# Nanobody design against a Spiroplasma type III pantothenate kinase

The target is type III pantothenate kinase from an unclassified Spiroplasma, possibly a single domain of it: MKLLVDIGNSLIHLGVYQENQKVFYEQLSSNINVDKLLSCMEEFLEPFLLKIQRCIVSGVKPQFNSVIELLVEKYCWNYLLVDSVLKKILNLF

The starting binder is a nanobody, numbered sequentially rather than by an antibody scheme: QVQLVETGGGLVQAGGSLRLSCVASGGSISNYLVGWFRQAPGKERDFVAGISASGSSTYYQDSVKGRFTISRDNAKNTVYLQMNSLKPEDTAVYYCKAVALYYYSGGGGPYVWGRGTLVTVSS

A model of the two together, with the target as the first chain:
């Protein structure tokens, strides 16, 4: 099971994929503060937190990367940061 | 610091049942997301089942759904895994993990693993 996080200028997109099928989607404002992002992600992703093995992140706001890194350590996810060009080529969302 | 101890592992024949217990000490797990994981020889540790802090939501790996049941008794500070219709493929060391969902203080701190219990299912 994979978590995809796309951190844009206006929205943060959260997608959960099982065998390349999207089983969950949610979005958040990119103007959210760091502490609230952490709590919102844990609340939204609770059914998946223990199942996720890989987290793939694309984004432009470095303050949010620290939130992802905390989750990666807490849940022992494999972390991959990708650029927007690679995201587009791979059809991640 | 919360500590976890798994019990109830052992040798059982295929089609049999076992009940695993994850007993917590040094603190309450009533606010924790708890999961069971297993590691077969030469394989990575895999998710088996999870239960929300309230016990109102349960989560299962597809291969165990309908055979395994996770439950919790917060008064006993314990999480259970009832394993029915056991198969040789279920042979593994079973671990429990507890995660505090409402901590924002950083990684590593608000989670704990048990030391594991061996389950062997003979054909």
């Amino acid at each position: 099971m994979k978590l995809l996080v796309d951190i844009g200028n206006s929205l943060i997109h959260l997608g959960v994929y099982q065998e390349n099928q999207k089983v969950f989607y949610e979005q958040l404002s990119s103007n959210i503060n760091v502490d609230k992002l952490l709590s919102c992600m844990e609340e939204f992703l609770e059914p998946f937190l223990l199942k996720i093995q890989r987290c793939i992140v694309s984004g432009v706001k470095p303050q949010f990367n620290s939130v992802i890194e905390l989750l990666v350590e807490k849940y022992c996810w494999n972390y991959l940061l990708v650029d927007s060009v690679l995201k587009k080529i791979l059809n991640l969302f | 610091q919360v500590q976890l101890v798994e019990t109830g592992g052992g040798l059982v024949q295929a089609g049999g049942s076992l009940r695993l217990s994850c007993v917590a000490s040094g603190g309450s797990i009533s606010n924790y997301l708890v999961g069971w994981f297993r590691q077969a020889p030469g394989k990575e540790r895999d998710f088996v089942a999870g239960i929300s802090a309230s016990g109102s939501s349960t989560y299962y790996q597809d291969s165990v759904k309908g055979r395994f049941t996770i439950s919790r008794d917060n008064a006993k500070n314990t999480v259970y895994l009832q394993m029915n219709s056991l198969k040789p493929e279920d042979t593994a060391v079973y671990y429990c993990k507890a995660v505090a969902l409402y901590y924002y203080s950083g990684g590593g701190g608000p989670y704990v693993w048990g030391r594991g219990t061996l389950v062997t299912v003979s054909s």

All structures and binding effects described here are computed, not measured.

Mutant 1. The predicted verdict on Tyr111Asn, in CDR3, is reduced binding. The binder's tyrosine rests against target Lys74, whereas asparagine hydrogen-bonds to that lysine's backbone. Binder Leu101 also gains contact with target Glu42, but these gains apparently do not repay the loss of the ring.

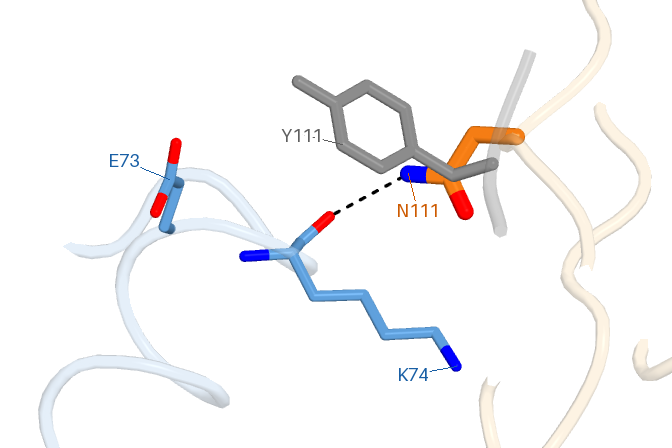
Tyr111Asn beside target Glu73 and Lys74, with the old side chain gray, the new one orange and target residues blue. Only one of the repeated predictions is pictured each time, with dashes for its possible hydrogen bonds; some don't hold up in repeat predictions, and the text doesn't count them.

Mutant 2. In the Tyr102Lys variant, the modelled interaction is greatly weakened. This CDR3 tyrosine has no lasting target contact in the parent, yet with lysine the binder cannot be placed reliably. The contacts do not explain the loss.

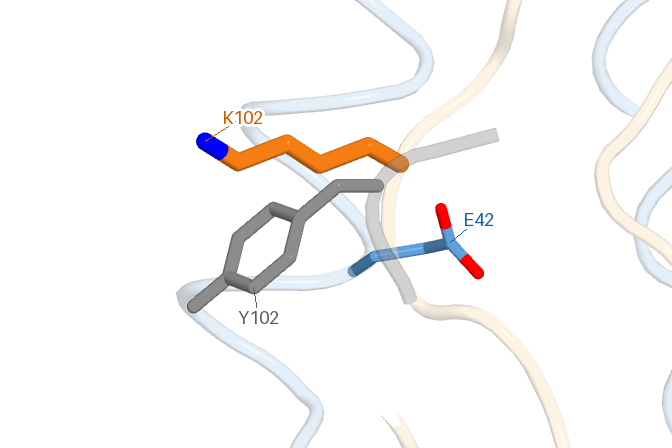
Tyr102Lys with target Glu42.

Mutant 3. With Gly35Leu in CDR1 and Leu101Asn in CDR3, the binder is expected to bind far less avidly. Originally Gly35 just grazes target Leu50 and Leu101 lies against target Glu46; the mutant has no dependable pose. Crowding at 35 or lost nonpolar surface at 101 could be responsible.

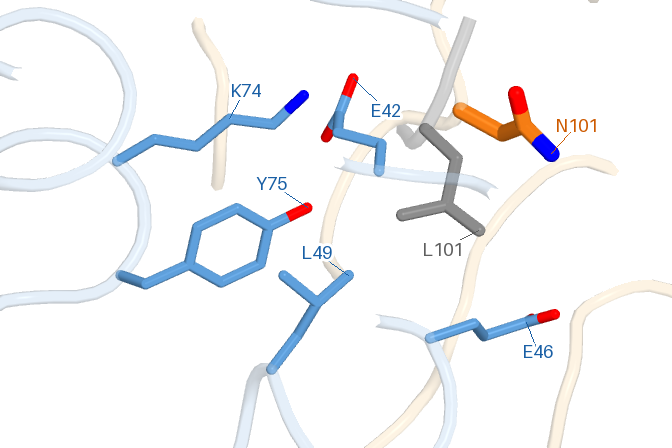
Leu101Asn laid onto the parent's pose, near target Glu42, Glu46, Leu49, Lys74 and Tyr75.

Mutant 4. Carrying Leu101Lys, the binder is predicted to bind worse than the parent. Lysine might seem a natural partner for target Glu46, but it holds no target contact and the pose shifts. Leucine's compact nonpolar shape probably matters more here than complementary charge.

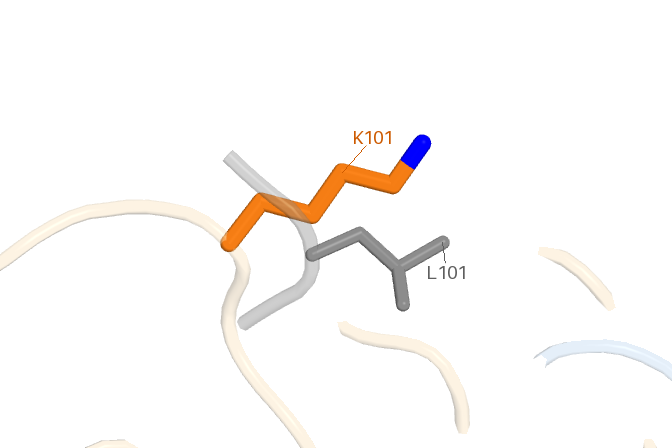
Leu101Lys, with the parent laid onto the new pose and no target residue close enough to draw.

Mutant 5. The Gly106Pro variant's predicted affinity stays about level with the parent's. Neither residue keeps contact with the target, so this part of CDR3 seems to tolerate a stiffer backbone without profiting from it. The parent is retained.

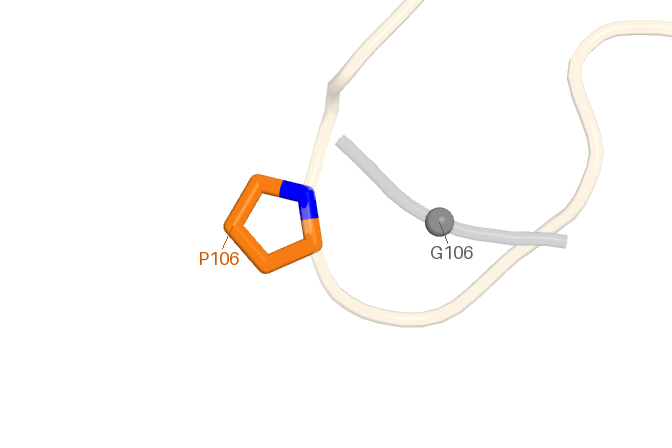
Gly106Pro, with the parent laid onto the new pose and no target residue within drawing range.

Mutant 6. The computed verdict on Leu33Arg, in CDR1, is sharply reduced binding. The binder's leucine nestles against target Leu49 and Leu50, and with arginine no trustworthy binding mode emerges. Burying a long, charged side chain against two leucines is likely to be costly.

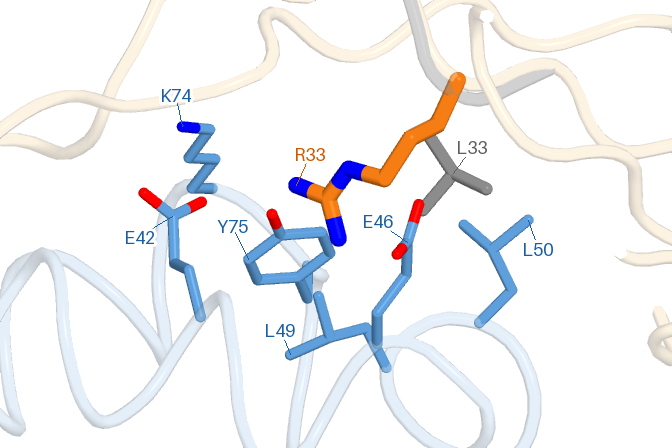
Leu33Arg laid onto the parent's pose, with target residues including Glu46, Leu49 and Leu50.

Mutant 7. In the variant combining Ala53Leu in CDR2 with Pro110Ile in CDR3, the predicted interaction is much weaker. The parent's Ala53 has no stable contact, while its Pro110 leans on target Lys74. The mutant's placement is uncertain, and the effects of the two replacements cannot be separated.

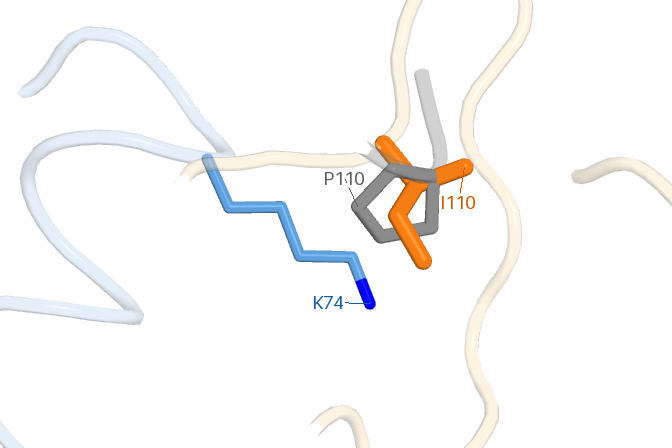
Pro110Ile next to target Lys74.

Mutant 8. With Lys97Ile, the binder is expected to bind far less avidly. This CDR3 lysine hydrogen-bonds to the backbone of target Lys74, near the end of a helix, where exposed carbonyls welcome a positive donor. Isoleucine cannot supply that bond, which may be why no convincing pose remains.

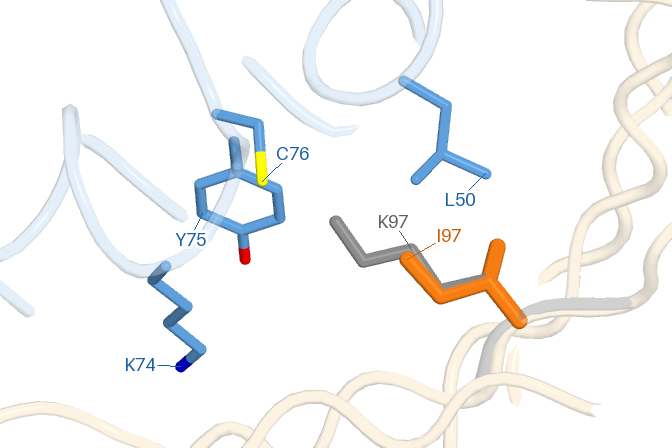
Lys97Ile laid onto the parent's pose, near target Leu50, Lys74, Tyr75 and Cys76.

Mutant 9. Carrying Tyr103Gln, the binder is predicted to bind better than the parent. The CDR3 tyrosine only brushes target Glu42 and Lys74, whereas glutamine makes a backbone hydrogen bond to Lys74. Binder Tyr104 gains hydrogen bonds to target Glu42 and the Leu38 backbone, and also rests on Glu42, although binder Leu101 leaves target Glu46. Removing an underused ring may let the loop settle better. This mutant becomes the parent.

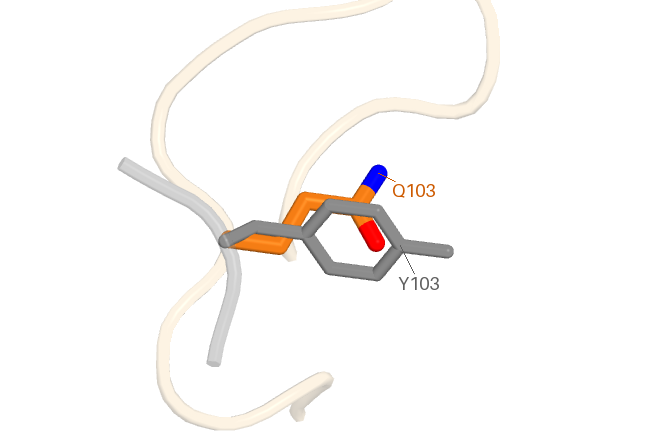
Tyr103Gln, with no target residue near enough to be drawn.

Mutant 10. The Tyr104Arg variant's computed affinity sinks below the parent's. The CDR3 tyrosine lies against target Leu38 and Glu42, hydrogen-bonding to Glu42 and the backbones of Leu38 and Ser39. Arginine trades all this for contact and a salt bridge with target Asp35, apparently a poor exchange.

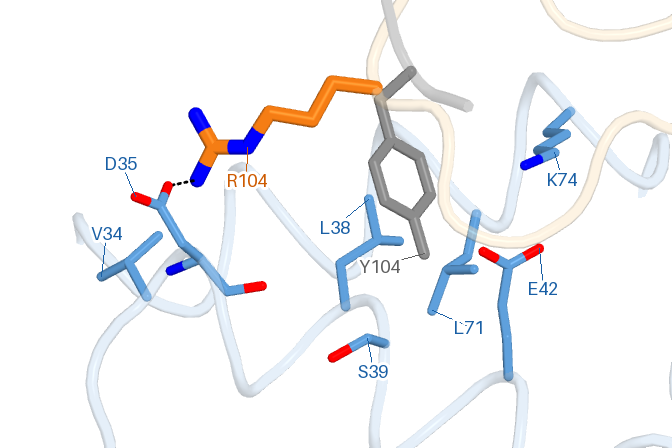
Tyr104Arg with target residues including Asp35, Leu38, Ser39 and Glu42.

Mutant 11. The predicted verdict on Ser52Thr, in CDR2, is reduced binding. Serine scarcely reaches target Glu46, while threonine, with its extra methyl group, sits against it, and binder Leu101 regains contact there too. These added contacts do not explain the decline.

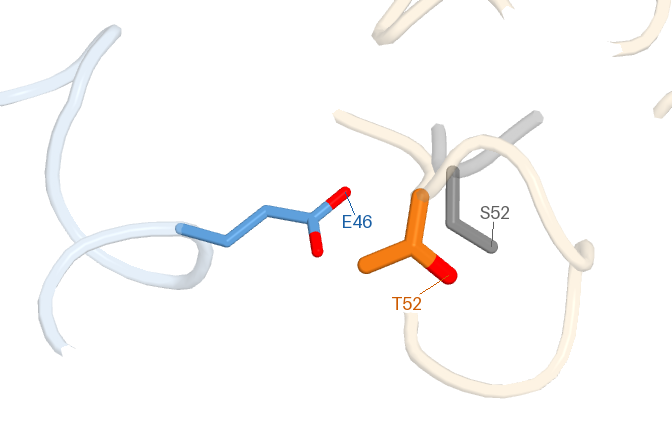
Ser52Thr beside target Glu46.

Mutant 12. In the variant with Tyr102Lys and Gly106Leu, the modelled interaction is roughly preserved. In this parent, Tyr102 lies on target Ser39 and Glu42. Lysine gives up that packing, keeps the backbone hydrogen bond to Glu42 and forms a salt bridge with target Glu43. Leu106 reaches target Leu70, where glycine had no contact, and binder Tyr59 gains a hydrogen bond and packing with target Glu46. Gains and losses may cancel, and the parent stays.

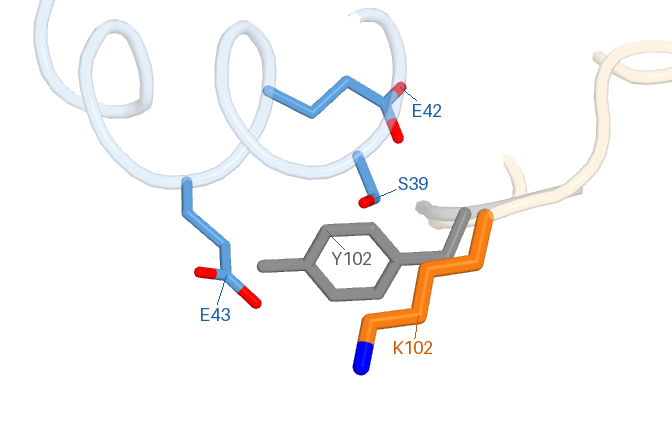
Tyr102Lys with target Ser39, Glu42 and Glu43.

Mutant 13. With Ser52Thr and Ala100Arg together, the binder is expected to bind more avidly. Thr52 again meets target Glu46, and Arg100 in CDR3 keeps alanine's backbone hydrogen bond to target Lys74. Binder Ala53 and Tyr59 gain hydrogen bonds to Glu46, and Tyr59 reaches target Phe48. Meanwhile, binder Tyr102 loses its packing on target Glu42, and binder Gln103 and Tyr104 lose their bonds to target Lys74 and Leu38, respectively. Since Ser52Thr alone is unfavorable, Arg100 appears to tip the balance, though it adds no contact of its own and is not tested singly. Both replacements enter the parent.

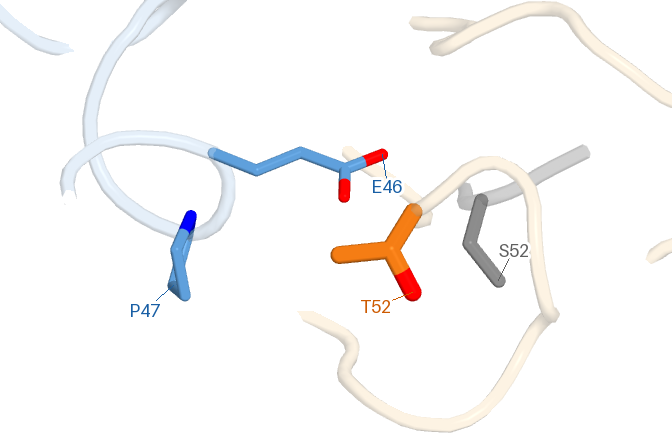
Ser52Thr with target Glu46 and Pro47.

Mutant 14. Carrying Tyr102Lys, the binder is predicted to bind far worse than the parent. The tyrosine now spans target Asp35, Leu38 and Ser39, hydrogen-bonding to Asp35 and, through its backbone, to Glu42. With lysine, the pose becomes unreliable. Lost ring contacts may contribute, but cannot account for mutant 2, so the tyrosine may also support the loop's shape.

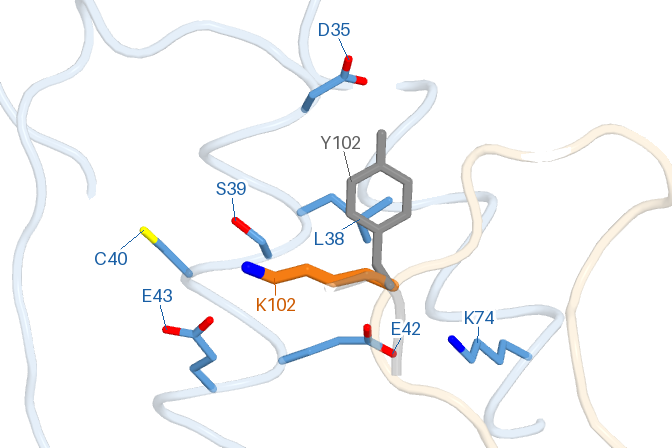
Tyr102Lys laid onto the parent's pose, with target residues including Asp35, Leu38, Ser39 and Glu42.

Mutant 15. The Ala53His variant's predicted affinity rises above the parent's. Histidine keeps alanine's backbone hydrogen bond to target Glu46 and adds a side-chain bond and packing, as suits a polar ring beside a carboxylate. Binder Thr52 and Ser57 now touch target Pro47, and binder Pro110 gains contact with target Lys74. This mutant is the new parent.

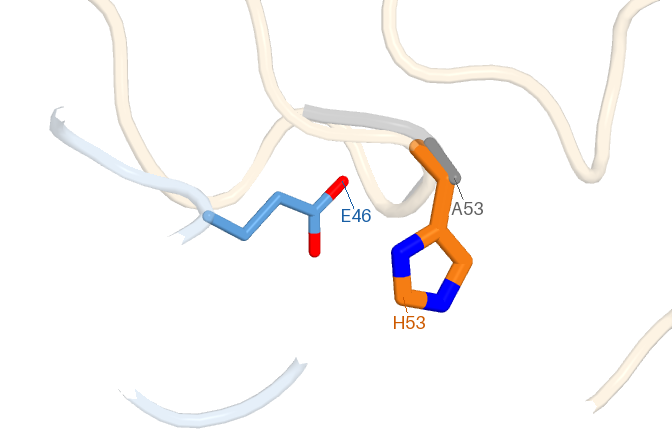
Ala53His beside target Glu46.

Mutant 16. The computed verdict on Pro110Asp is greatly reduced binding. Proline sits against target Lys74, and aspartate, despite a charge opposite to that lysine's, leaves the binder without a settled pose. Proline's ring and backbone constraint probably both matter, consistent with mutant 7.

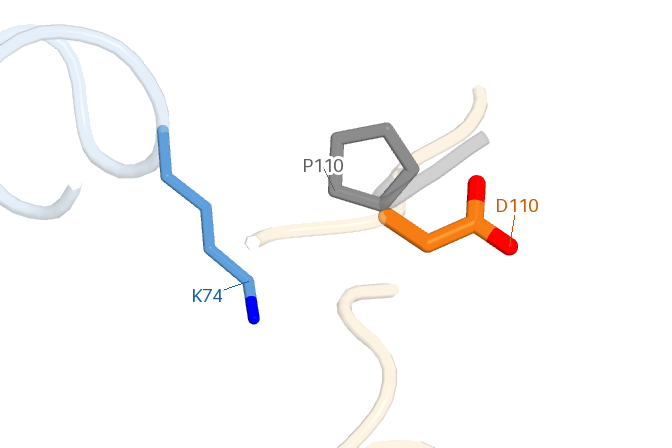
Pro110Asp laid onto the parent's pose, beside target Lys74.

Mutant 17. In the Leu33Phe variant, the predicted interaction is severely weakened. Leucine fits against target Glu46, Leu49 and Leu50, whereas phenylalanine yields no credible placement. Both this nonpolar ring and the earlier arginine are larger than leucine, suggesting that space here is tight.

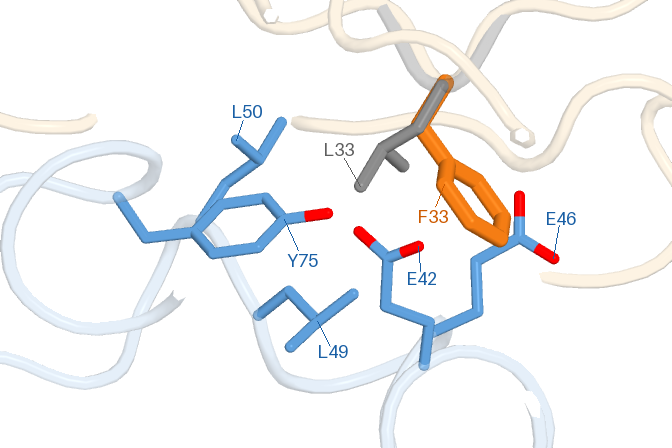
Leu33Phe laid onto the parent's pose, with target residues including Glu46, Leu49 and Leu50.

Mutant 18. With Leu101Val, the binder is expected to bind much less avidly. Leucine presses on target Glu42, but the shorter valine only skims Glu42, Glu46, Lys74 and Tyr75. Binder Tyr102 moves from target Asp35 to Glu43 and Glu46, and binder Tyr59 loses its hydrogen bond to the target Leu50 backbone. Leucine's reach, as well as its nonpolar character, seems to matter.

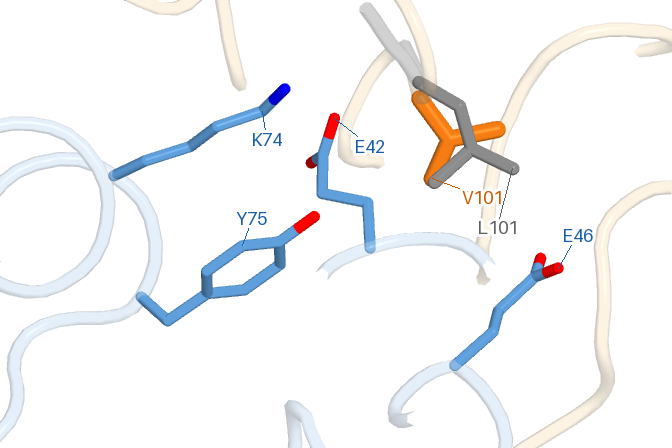
Leu101Val among target Glu42, Glu46, Lys74 and Tyr75.

The best design overall is mutant 15, which carries Ser52Thr, Ala53His, Ala100Arg and Tyr103Gln. It is predicted to bind far better than the starting nanobody, with a confidently modelled interface: QVQLVETGGGLVQAGGSLRLSCVASGGSISNYLVGWFRQAPGKERDFVAGITHSGSSTYYQDSVKGRFTISRDNAKNTVYLQMNSLKPEDTAVYYCKAVRLYQYSGGGGPYVWGRGTLVTVSS

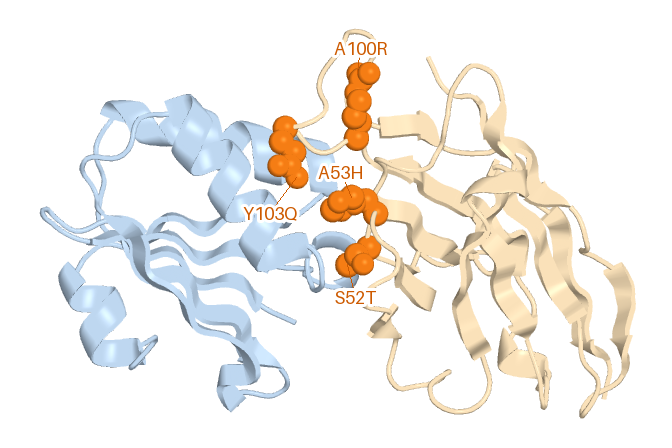
The final complex, with the target pale blue, the binder pale orange and the side chains that differ from the start as orange spheres.

The predictions favor a binder that covers three areas of this target. The first runs from target Glu46 to Lys51. Its leucines suit the nonpolar cover of binder Leu33, Phe37, Phe47 and Tyr59, while target Glu46 suits hydrogen-bond donors such as binder His53, with Thr52 alongside. Binder Tyr60 and Asp62 hold target Lys51 through a backbone hydrogen bond and a salt bridge.

The second is target Lys74 and Tyr75. Here the models favor a donor to the Lys74 backbone, binder Lys97, with packing from binder Val99, Pro110 and Tyr111 and a backbone hydrogen bond from Arg100. The third is the helix face from target Asp35 to Glu42, which suits leucine at binder position 101 and tyrosine at 102. Nearby, glutamine is preferred to tyrosine at binder position 103, and tyrosine to arginine at 104, though neither keeps a steady contact in the final model.

The predictions argue against enlarging binder Leu33, shortening Leu101 or removing the donor at Lys97. They also discourage trading a well-seated leucine, proline or tyrosine for a charged residue merely because an opposite charge lies nearby on the target.